The target was the bacterial CRISPR-associated endoribonuclease Cas2.

Target sequence: MWMLVMFDLPVDTDENRKAANDFRHDLLDFGFERCQYSVYLRFCEGREQADTWTRRVQAVLPPGGKVYCLYFTDKQYEGIVRFERRQRRKKVKNPDQYQLF

Starting antibody Fv, numbered sequentially along each chain: VH: DVQLQESGPSLVKPSQTLSLTCSVTGDSVSNGLWSWIRKFPGNRLEYMGYVTKGQPPIYNPSLKSRISITRDTSKNQYYLDLNSVTTEDTATYYCANTLKGYWGQGTLVTVSA VL: DIVLTQSPATLSVTPGNSVSLSCRASQSVKNLLHWYQQKSHESPRLLIKFASRLASGIPSRFSGSGSGTDFTLSINSVETEDFGMYFCQQFLSDPFTFGGGTKLEIK

This is the structural model for those sequences.
């Protein structure tokens, strides 16, 4: 199962810019990887782990803006179609259990 | 600035319910993890539990049958109820958001006859 | 529950010297560990986030290192204002837990 966090945060003051930057760092420290600007993605081993990470994201939410958490099955994730510079890219892969070296 | 303030009784009799309120300003209790922590004599800290949006509260298993954490988003407050207290529940109680580093001042609650 | 064991229980130091405080977890908490300072009659103060990231407003003489099960808080050139209690807290697994603390006191 995959968890995607996407957001739109205010950056109109120094305080808001700091809060937005701290939130991005917190997501990286949680093991999320940046997919696109303000879009972060993490693999979860199941629903219970996804719920746990949702609570962790809630724990570090900035005071303003909007934050969305989306959840995909491994099959849905493998079906993602990617384009870069109007060119179709290779399909994404789910983690292999032998990747833990 | 985010501020948390505990309020409630400082003395509770054994077998009664300990009830505390945390008033929050500068952030919303609607989102995030809003928790209660207690510090026993001898400086031992215990994470009692937290409330969050869209999921049931999470309680320390040692307190699960006695603890309730609730919130009122219209007042921007959240609450601790600890049932059937004994003298072993004497501690300083904090409301906190520990991942963000927000803490109240703490309130000493003594359980005695 | 994940048990956090802090050592030493008490550490006496002369101001100006450097110290290291240990926190060991009963199982891996990855980098999901915060360090707190609590002085007498004060609320805890967040020092280090995610094992190694200095919290906002904290002096650079504080630093954190480690991951998994072994964590260290270091204070270079201890100042008189640094005396008090230090706690580690994990947030990988519910319930969150604190270490037993290390008291830093003047030698």
């Amino acid at each position: 199962m995959w968890m995607l966090v996407m957001f739109d945060l205010p950056v109109d003051t120094d305080e808001n810019r700091k809060a937005a930057n701290d939130f991005r760092h917190d997501l990286l420290d949680f093991g999320f990887e940046r997919c696109q600007y303000s879009v972060y993605l993490r693999f979860c081993e199941g629903r219970e782990q996804a719920d746990t990470w949702t609570r962790r994201v809630q724990a570090v939410l900035p005071p303003g803006g909007k934050v969305y958490c989306l959840y995909f099955t491994d099959k849905q994730y493998e079906g993602i179609v990617r384009f870069e510079r109007r060119q179709r890219r290779k399909k994404v892969k789910n983690p292999d259990q032998y990747q833990l070296f | 600035d985010v501020q948390l303030q505990e309020s409630g009784p400082s003395l509770v009799k054994p077998s009664q319910t300990l009830s505390l309120t945390c008033s929050v300003t500068g952030d919303s209790v609607s989102n995030g993890l809003w928790s209660w922590i207690r510090k026993f004599p001898g400086n031992r800290l215990e994470y009692m539990g937290y409330v969050t949006k869209g999921q049931p509260p999470i309680y320390n298993p040692s307190l699960k049958s006695r603890i309730s954490i609730t919130r009122d988003t219209s007042k921007n407050q959240y609450y601790l109820d600890l049932n059937s207290v004994t003298t072993e529940d004497t501690a300083t109680y904090y409301c906190a958001n520990t991942l963000k580093g927000y803490w109240g001042q703490g309130t000493l609650v003594t359980v005695s006859a | 529950d994940i048990v956090l064991t802090q050592s030493p229980a008490t550490l006496s130091v002369t101001p100006g010297n450097s110290v290291s405080l240990s926190c060991r977890a009963s199982q891996s908490v990855k980098n999901l560990l915060h360090w707190y300072q609590q002085k007498s009659h004060e609320s805890p103060r967040l020092l280090i986030k995610f094992a190694s990231r200095l919290a906002s407003g904290i002096p650079s003489r504080f630093s954190g290192s480690g991951s998994g099960t072994d964590f260290t808080l270091s204070i270079n050139s201890v100042e008189t204002e640094d005396f008090g209690m230090y706690f580690c807290q994990q947030f990988l697994s519910d319930p969150f837990t604190f270490g037993g603390g290390t008291k830093l006191e003047i030698k």

All structures and binding outcomes described here were computed rather than measured.

Variant 1 combined heavy-chain D27T and L33Y with light-chain L92D. Heavy-chain D27 had grazed target P63, heavy-chain L33 had rested against target R55, Q58 and A59, and light-chain L92 had made a backbone hydrogen bond to target R56. Predicted binding after these replacements deteriorated sharply. No reliable pose was obtained. A tyrosine may have crowded the helical surface, but the replacements could not be judged separately.

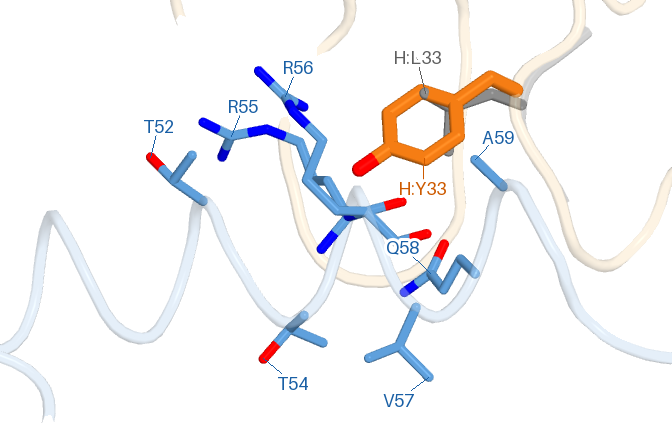
Heavy-chain L33Y laid onto the earlier pose near target R55, Q58 and A59, with the old side chain gray, the new one orange and target residues blue. Each close-up shows one of several predicted models, with close polar atoms joined by dashes; the text goes by what most predictions agree on, which may be fewer bonds.

Variant 2 carried heavy-chain K100R. The lysine had lain against target V60 and hydrogen-bonded to the backbone of target L61. The computed result was a large loss in affinity relative to the starting design, and the complex could not be modelled with confidence. Because the charge was conserved, the bulkier guanidinium group may have been the difficulty.

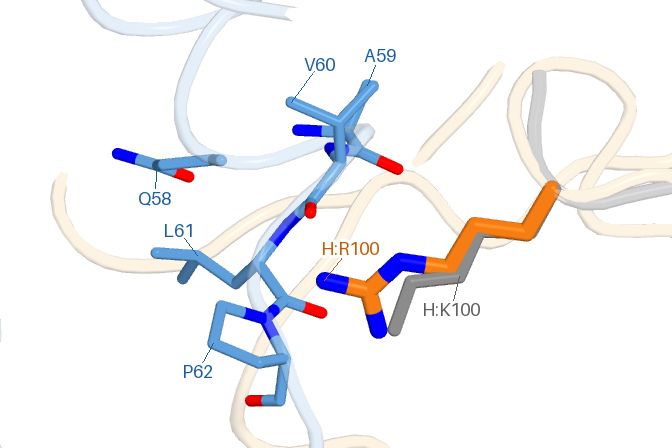
Heavy-chain K100R laid onto the earlier pose near target V60 and L61.

Variant 3 combined heavy-chain K53F with light-chain L32Q and L54S. Heavy-chain K53 had made a backbone hydrogen bond to target Q58, light-chain L32 had contacted target F30 and W53, and light-chain L54 had no persistent partner. After these replacements, predicted affinity was much lower than that of the starting design. The pose was too uncertain to reveal a cause.

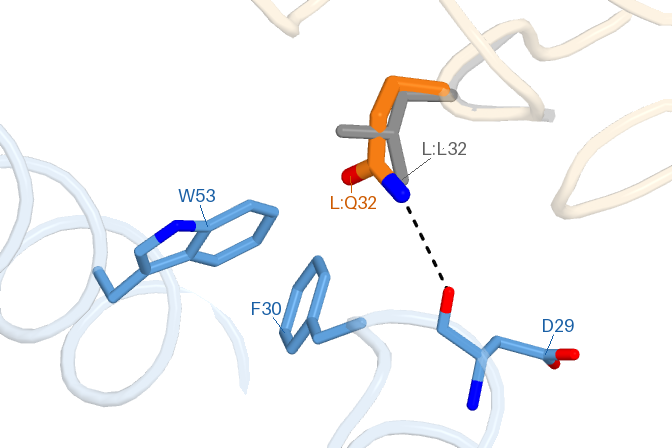
Light-chain L32Q with target D29, F30 and W53.

Variant 4 combined light-chain L32Q, L92D and F96I. L32 had contacted target F30 and W53, while L92 had bonded through its backbone to target R56, against which F96 had rested. With these replacements, affinity was expected to increase, and the variant became the current lead.

The pose shifted. Light-chain Q32 kept the aromatic contacts and added hydrogen bonds to the backbone of target D29 and F30. Light-chain D92 formed a salt bridge with target R42 and hydrogen bonds with Q49 and W53, whereas light-chain I96 only brushed target R56. Elsewhere, light-chain K30 paired with target E45, and heavy-chain T52 lost its hydrogen bond to target Q58. The new polar network plausibly explained the gain, although L32Q and L92D had each appeared in a poorly scoring combination, so context evidently mattered.

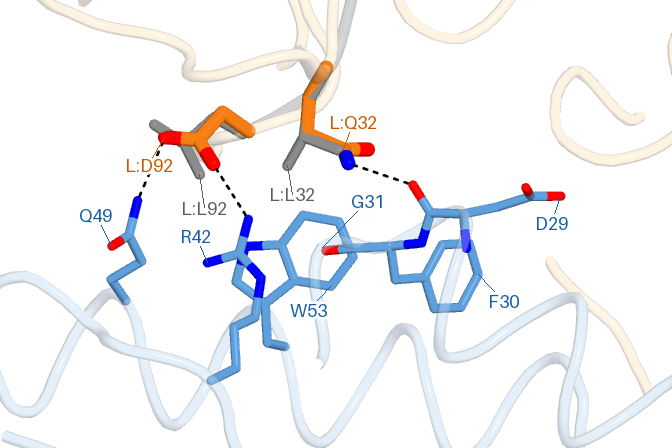
Light-chain L32Q and L92D with target D29, F30, R42, Q49 and W53, the old binder laid onto the new pose.

Variant 5 carried heavy-chain Y50M. In the current lead, this tyrosine had hydrogen-bonded to target R55 and R56. Modelled binding after Y50M deteriorated. The methionine made only marginal contact with target R55, suggesting that a flexible, nonpolar side chain could not replace a hydroxyl held toward the arginines by a rigid ring.

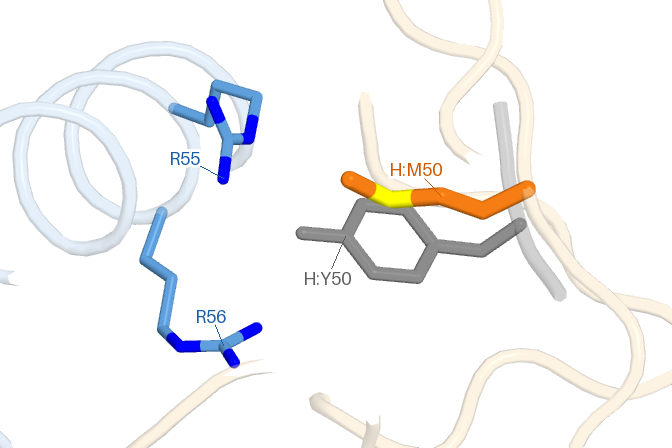
Heavy-chain Y50M with target R55 and R56.

Variant 6 carried light-chain Q32N. The glutamine had bonded to the backbone of target D29 and F30 while lying against F30 and W53. The prediction pointed to a large loss in affinity, and no dependable pose emerged. Asparagine offers the same amide on a side chain one methylene shorter, so reach was probably important here.

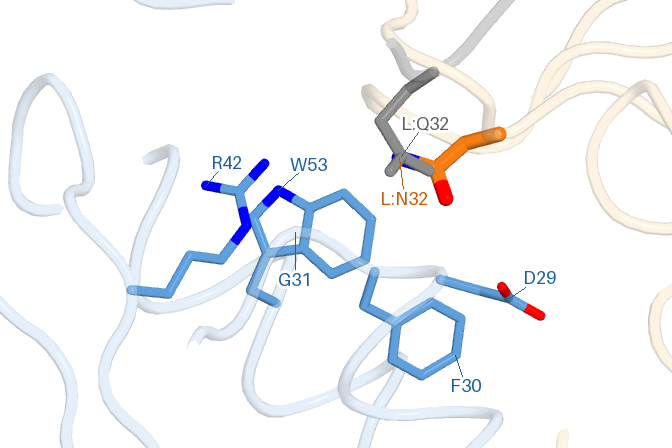
Light-chain Q32N with target D29, F30 and W53.

Variant 7 carried heavy-chain T52V. In the shifted pose, the threonine had only skimmed target R55 and A59. After T52V, predicted affinity was higher, and this variant became the current lead. The valine settled against target Q58 and A59. Exchanging a hydroxyl that no longer bonded to the target for a methyl group probably improved nonpolar contact with the helix at little change in size.

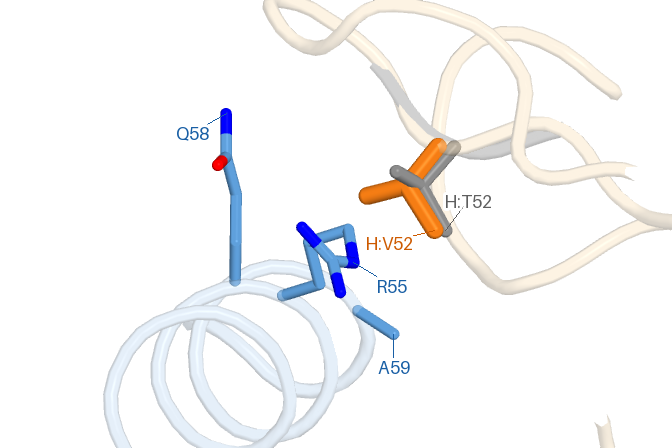
Heavy-chain T52V with target R55, Q58 and A59.

Variant 8 combined heavy-chain Q55F and I58F with light-chain N31M. Heavy-chain Q55 had contacted target R55 and hydrogen-bonded to Q58, heavy-chain I58 had rested on target R55, and light-chain N31 had grazed target D29. With these replacements, affinity was expected to increase, and all were carried forward in the current lead.

Heavy-chain F55 spread across target T54, R55 and Q58, whereas heavy-chain F58 made little contact and light-chain M31 none that persisted. Heavy-chain V52 gained contact with target R55, heavy-chain L99 moved from target F30 to R56, and heavy-chain Y50 lost its bond to target R56. An aromatic face covering the aliphatic parts of polar side chains was a plausible source of the gain, but was not tested alone.

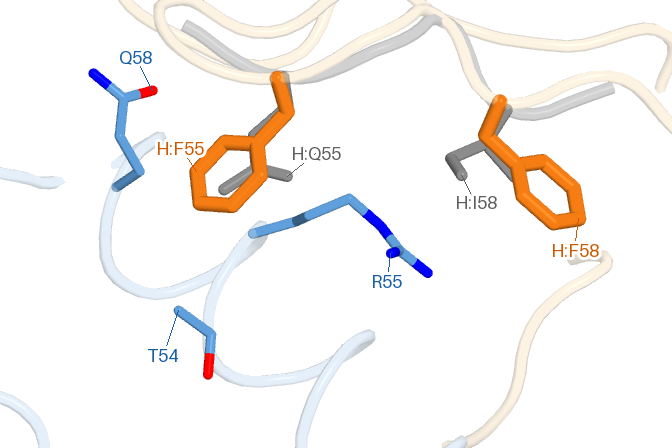
Heavy-chain Q55F and I58F with target T54, R55 and Q58.

Variant 9 carried light-chain Q32K, replacing the glutamine that bonded to the backbone of target D29 and F30 and contacted F30 and W53. Predicted binding after Q32K deteriorated markedly. The lysine still touched target W53, but lost the backbone bonds and brought a positive charge close to target R42. Repulsion and lost hydrogen bonding probably both contributed.

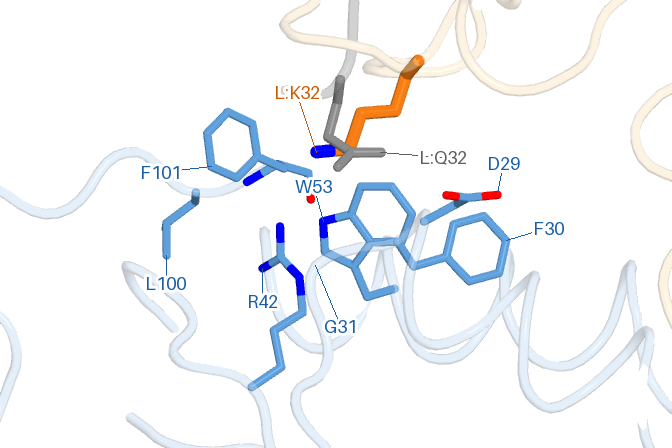
Light-chain Q32K with target D29, F30, R42 and W53.

Variant 10 combined heavy-chain G32E and F55S with light-chain F91Y. Heavy-chain G32 had shared a main-chain hydrogen bond with target A59, and heavy-chain F55 had covered target T54, R55 and Q58. Light-chain F91 had contacted target F30 and W53, with a backbone bond to R56. The computed outcome was a large loss in affinity.

Heavy-chain E32 kept the main-chain bond, and heavy-chain S55 bonded to target Q58 but lost T54. Light-chain Y91 bonded to the backbone of target D29 but left F30. Heavy-chain Y50 and V52 also lost packing against the helix. New salt bridges, from heavy-chain K100 to target D26 and light-chain K30 to target E45, apparently did not offset the reduced nonpolar contact.

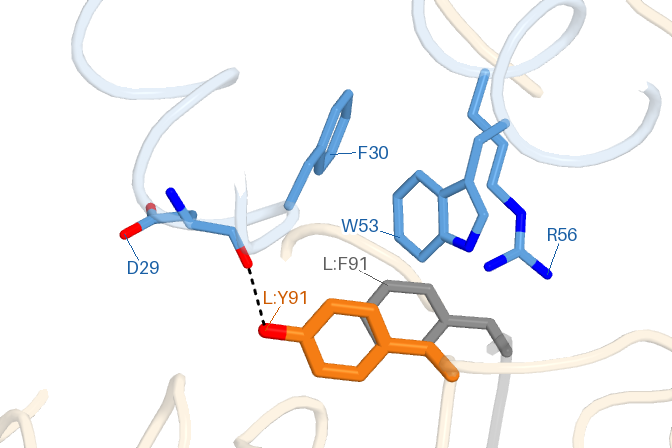
Light-chain F91Y with target D29, F30, W53 and R56.

Variant 11 combined heavy-chain K53Y and F55G with light-chain D92L. Heavy-chain K53 had bonded through its backbone to target Q58, beside the helix contacts of heavy-chain F55. Light-chain D92 had engaged target R42, Q49 and W53. After these replacements, modelled affinity was far lower. Heavy-chain Y53 preserved the backbone bond, but heavy-chain G55 scarcely reached target Q58, and light-chain L92 retained only target W53. Removal of the aromatic cover, the salt bridge or both could have accounted for the loss.

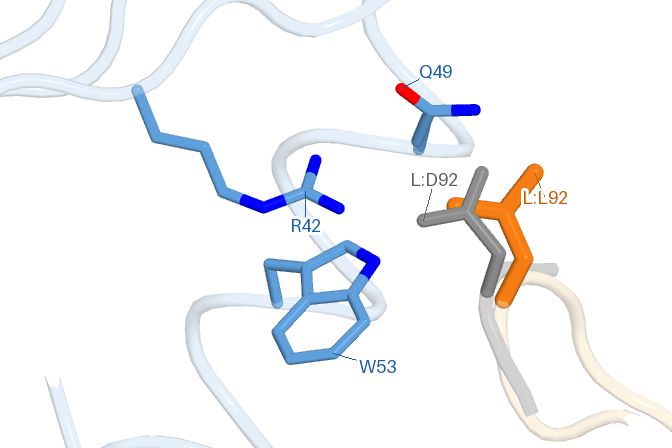
Light-chain D92L with target R42, Q49 and W53.

Variant 12 combined heavy-chain V52T and F55R with light-chain Q32L. Heavy-chain V52 and F55 had together covered target T54, R55, Q58 and A59, and light-chain Q32 had bonded to the backbone of target D29 and F30. With these replacements, affinity was expected to decrease steeply. Heavy-chain T52 made only faint contacts, and heavy-chain R55 placed its charge beside target R55. Light-chain L32 contacted target F30 and W53 without hydrogen bonding. Each change was plausibly unfavorable, though their shares were unresolved.

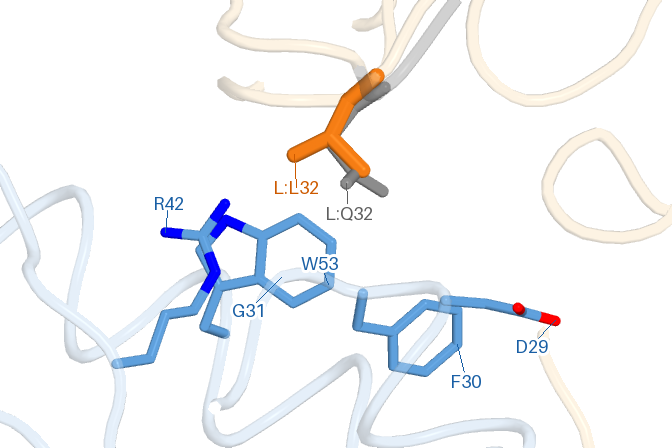
Light-chain Q32L with target D29, F30 and W53.

Variant 13 combined heavy-chain Y50L and L99S with light-chain F50V. Heavy-chain Y50 had bonded to target R55, heavy-chain L99 had rested on target R56, and light-chain F50 had contacted target D29 and F30. Predicted binding after these replacements deteriorated greatly. Neither new heavy-chain residue maintained a target contact, light-chain V50 kept only target D29, and light-chain Q32 lost its hold on target F30. The smaller side chains probably left the interface underfilled.

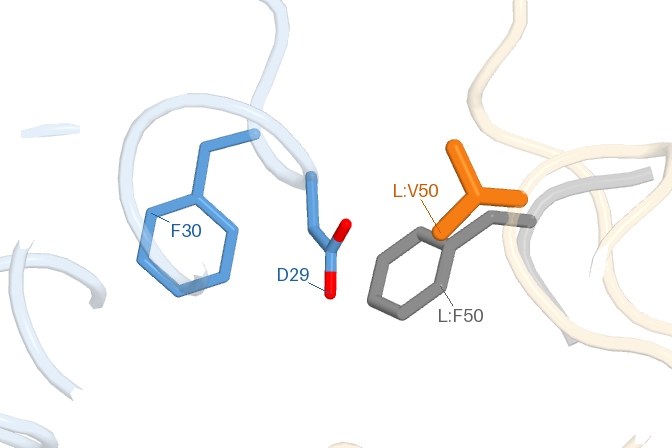
Light-chain F50V with target D29 and F30.

Variant 14 carried heavy-chain K53R. The lysine had engaged target Q58 through a backbone hydrogen bond. The prediction indicated no real difference in affinity, and the current lead was retained. Arginine made the same bond, as might be expected for a contact that did not involve the binder's side chain.

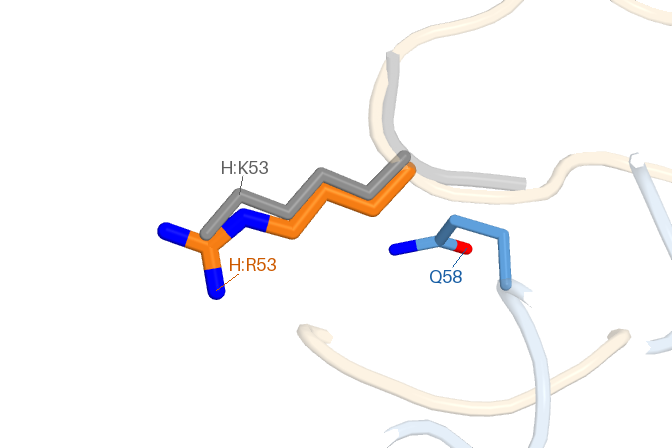
Heavy-chain K53R with target Q58.

Variant 15 combined light-chain S28Y, K30W and R53K. S28 had grazed target E45, K30 had lain against the like-charged target R42, and R53 had formed a salt bridge with target D29. After these replacements, predicted affinity was lower. Light-chain Y28 reached target L100 and F101, light-chain W30 contacted target F43, and light-chain K53 kept the salt bridge. Light-chain S93 lost a hydrogen bond to target Q49, but the contacts otherwise did little to explain the decline.

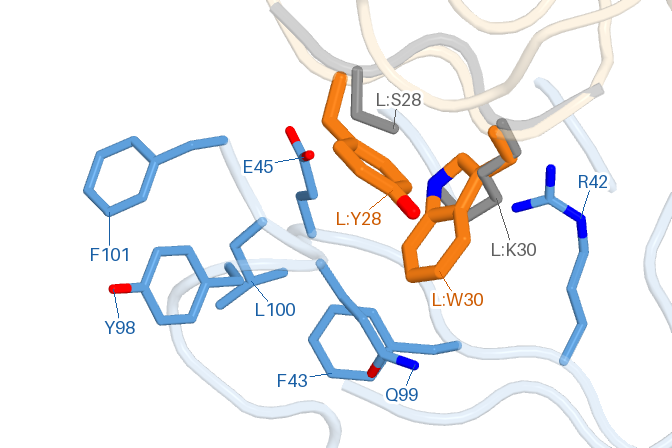
Light-chain K30W and S28Y with target R42, F43, E45, L100 and F101.

Variant 16 combined heavy-chain Y50P, F58A and L99P. Y50 had bonded to target R55, F58 had brushed that same arginine, and L99 had contacted target R56. With these replacements, affinity was expected to decrease substantially. No trustworthy pose was found. Besides removing the side chains that met the arginines, the prolines may have distorted the binder's backbone.

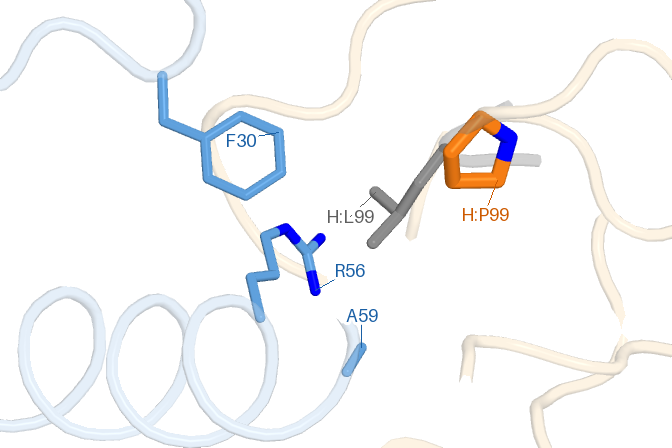
Heavy-chain L99P laid onto the earlier pose near target F30, R56 and A59.

Variant 8 was the best design overall, with a confidently modelled interface and much stronger predicted binding than the starting design. It carried heavy-chain T52V, Q55F and I58F, and light-chain N31M, L32Q, L92D and F96I.

Final sequence: VH: DVQLQESGPSLVKPSQTLSLTCSVTGDSVSNGLWSWIRKFPGNRLEYMGYVVKGFPPFYNPSLKSRISITRDTSKNQYYLDLNSVTTEDTATYYCANTLKGYWGQGTLVTVSA VL: DIVLTQSPATLSVTPGNSVSLSCRASQSVKMQLHWYQQKSHESPRLLIKFASRLASGIPSRFSGSGSGTDFTLSINSVETEDFGMYFCQQFDSDPITFGGGTKLEIK

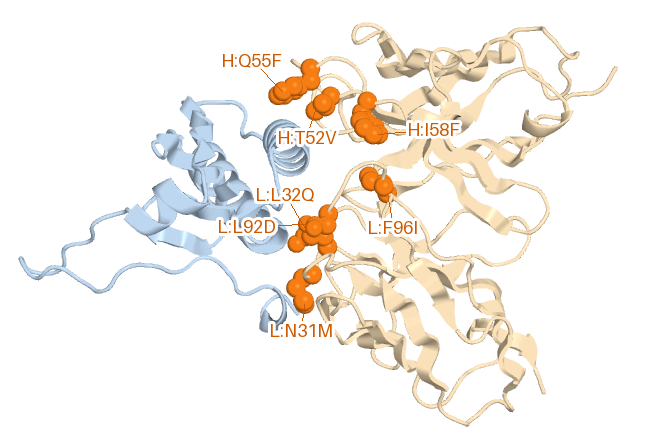
The whole final complex, with the target pale blue, the binder pale orange and side chains that differ from the start as orange spheres.

The predictions favored nonpolar cover over the helical target residues T54, R55, Q58 and A59, supplied by valine at heavy-chain 52 and phenylalanine at heavy-chain 55. Target R55 and R56 were also met by tyrosine at heavy-chain 50, leucine at heavy-chain 99 and aspartate at light-chain 94. Around target D29, F30 and W53, the favored arrangement was glutamine at light-chain 32, long enough to bond to the target backbone, with phenylalanines at light-chain 50 and 91. Aspartate at light-chain 92 complemented target R42 and Q49, and a basic residue at light-chain 53 paired with target D29. Single replacements supported light-chain Q32 and heavy-chain Y50 and V52 most directly, while the other preferences rested on combinations or modelled contacts.

The predictions disfavored shortening light-chain 32 or making it basic, losing the heavy-chain Y50 hydrogen bonding and, in the starting pose, placing arginine at heavy-chain 100. Less certainly, they argued against added positive charge beside target R55, and against small side chains or prolines in place of the residues covering the target's helices.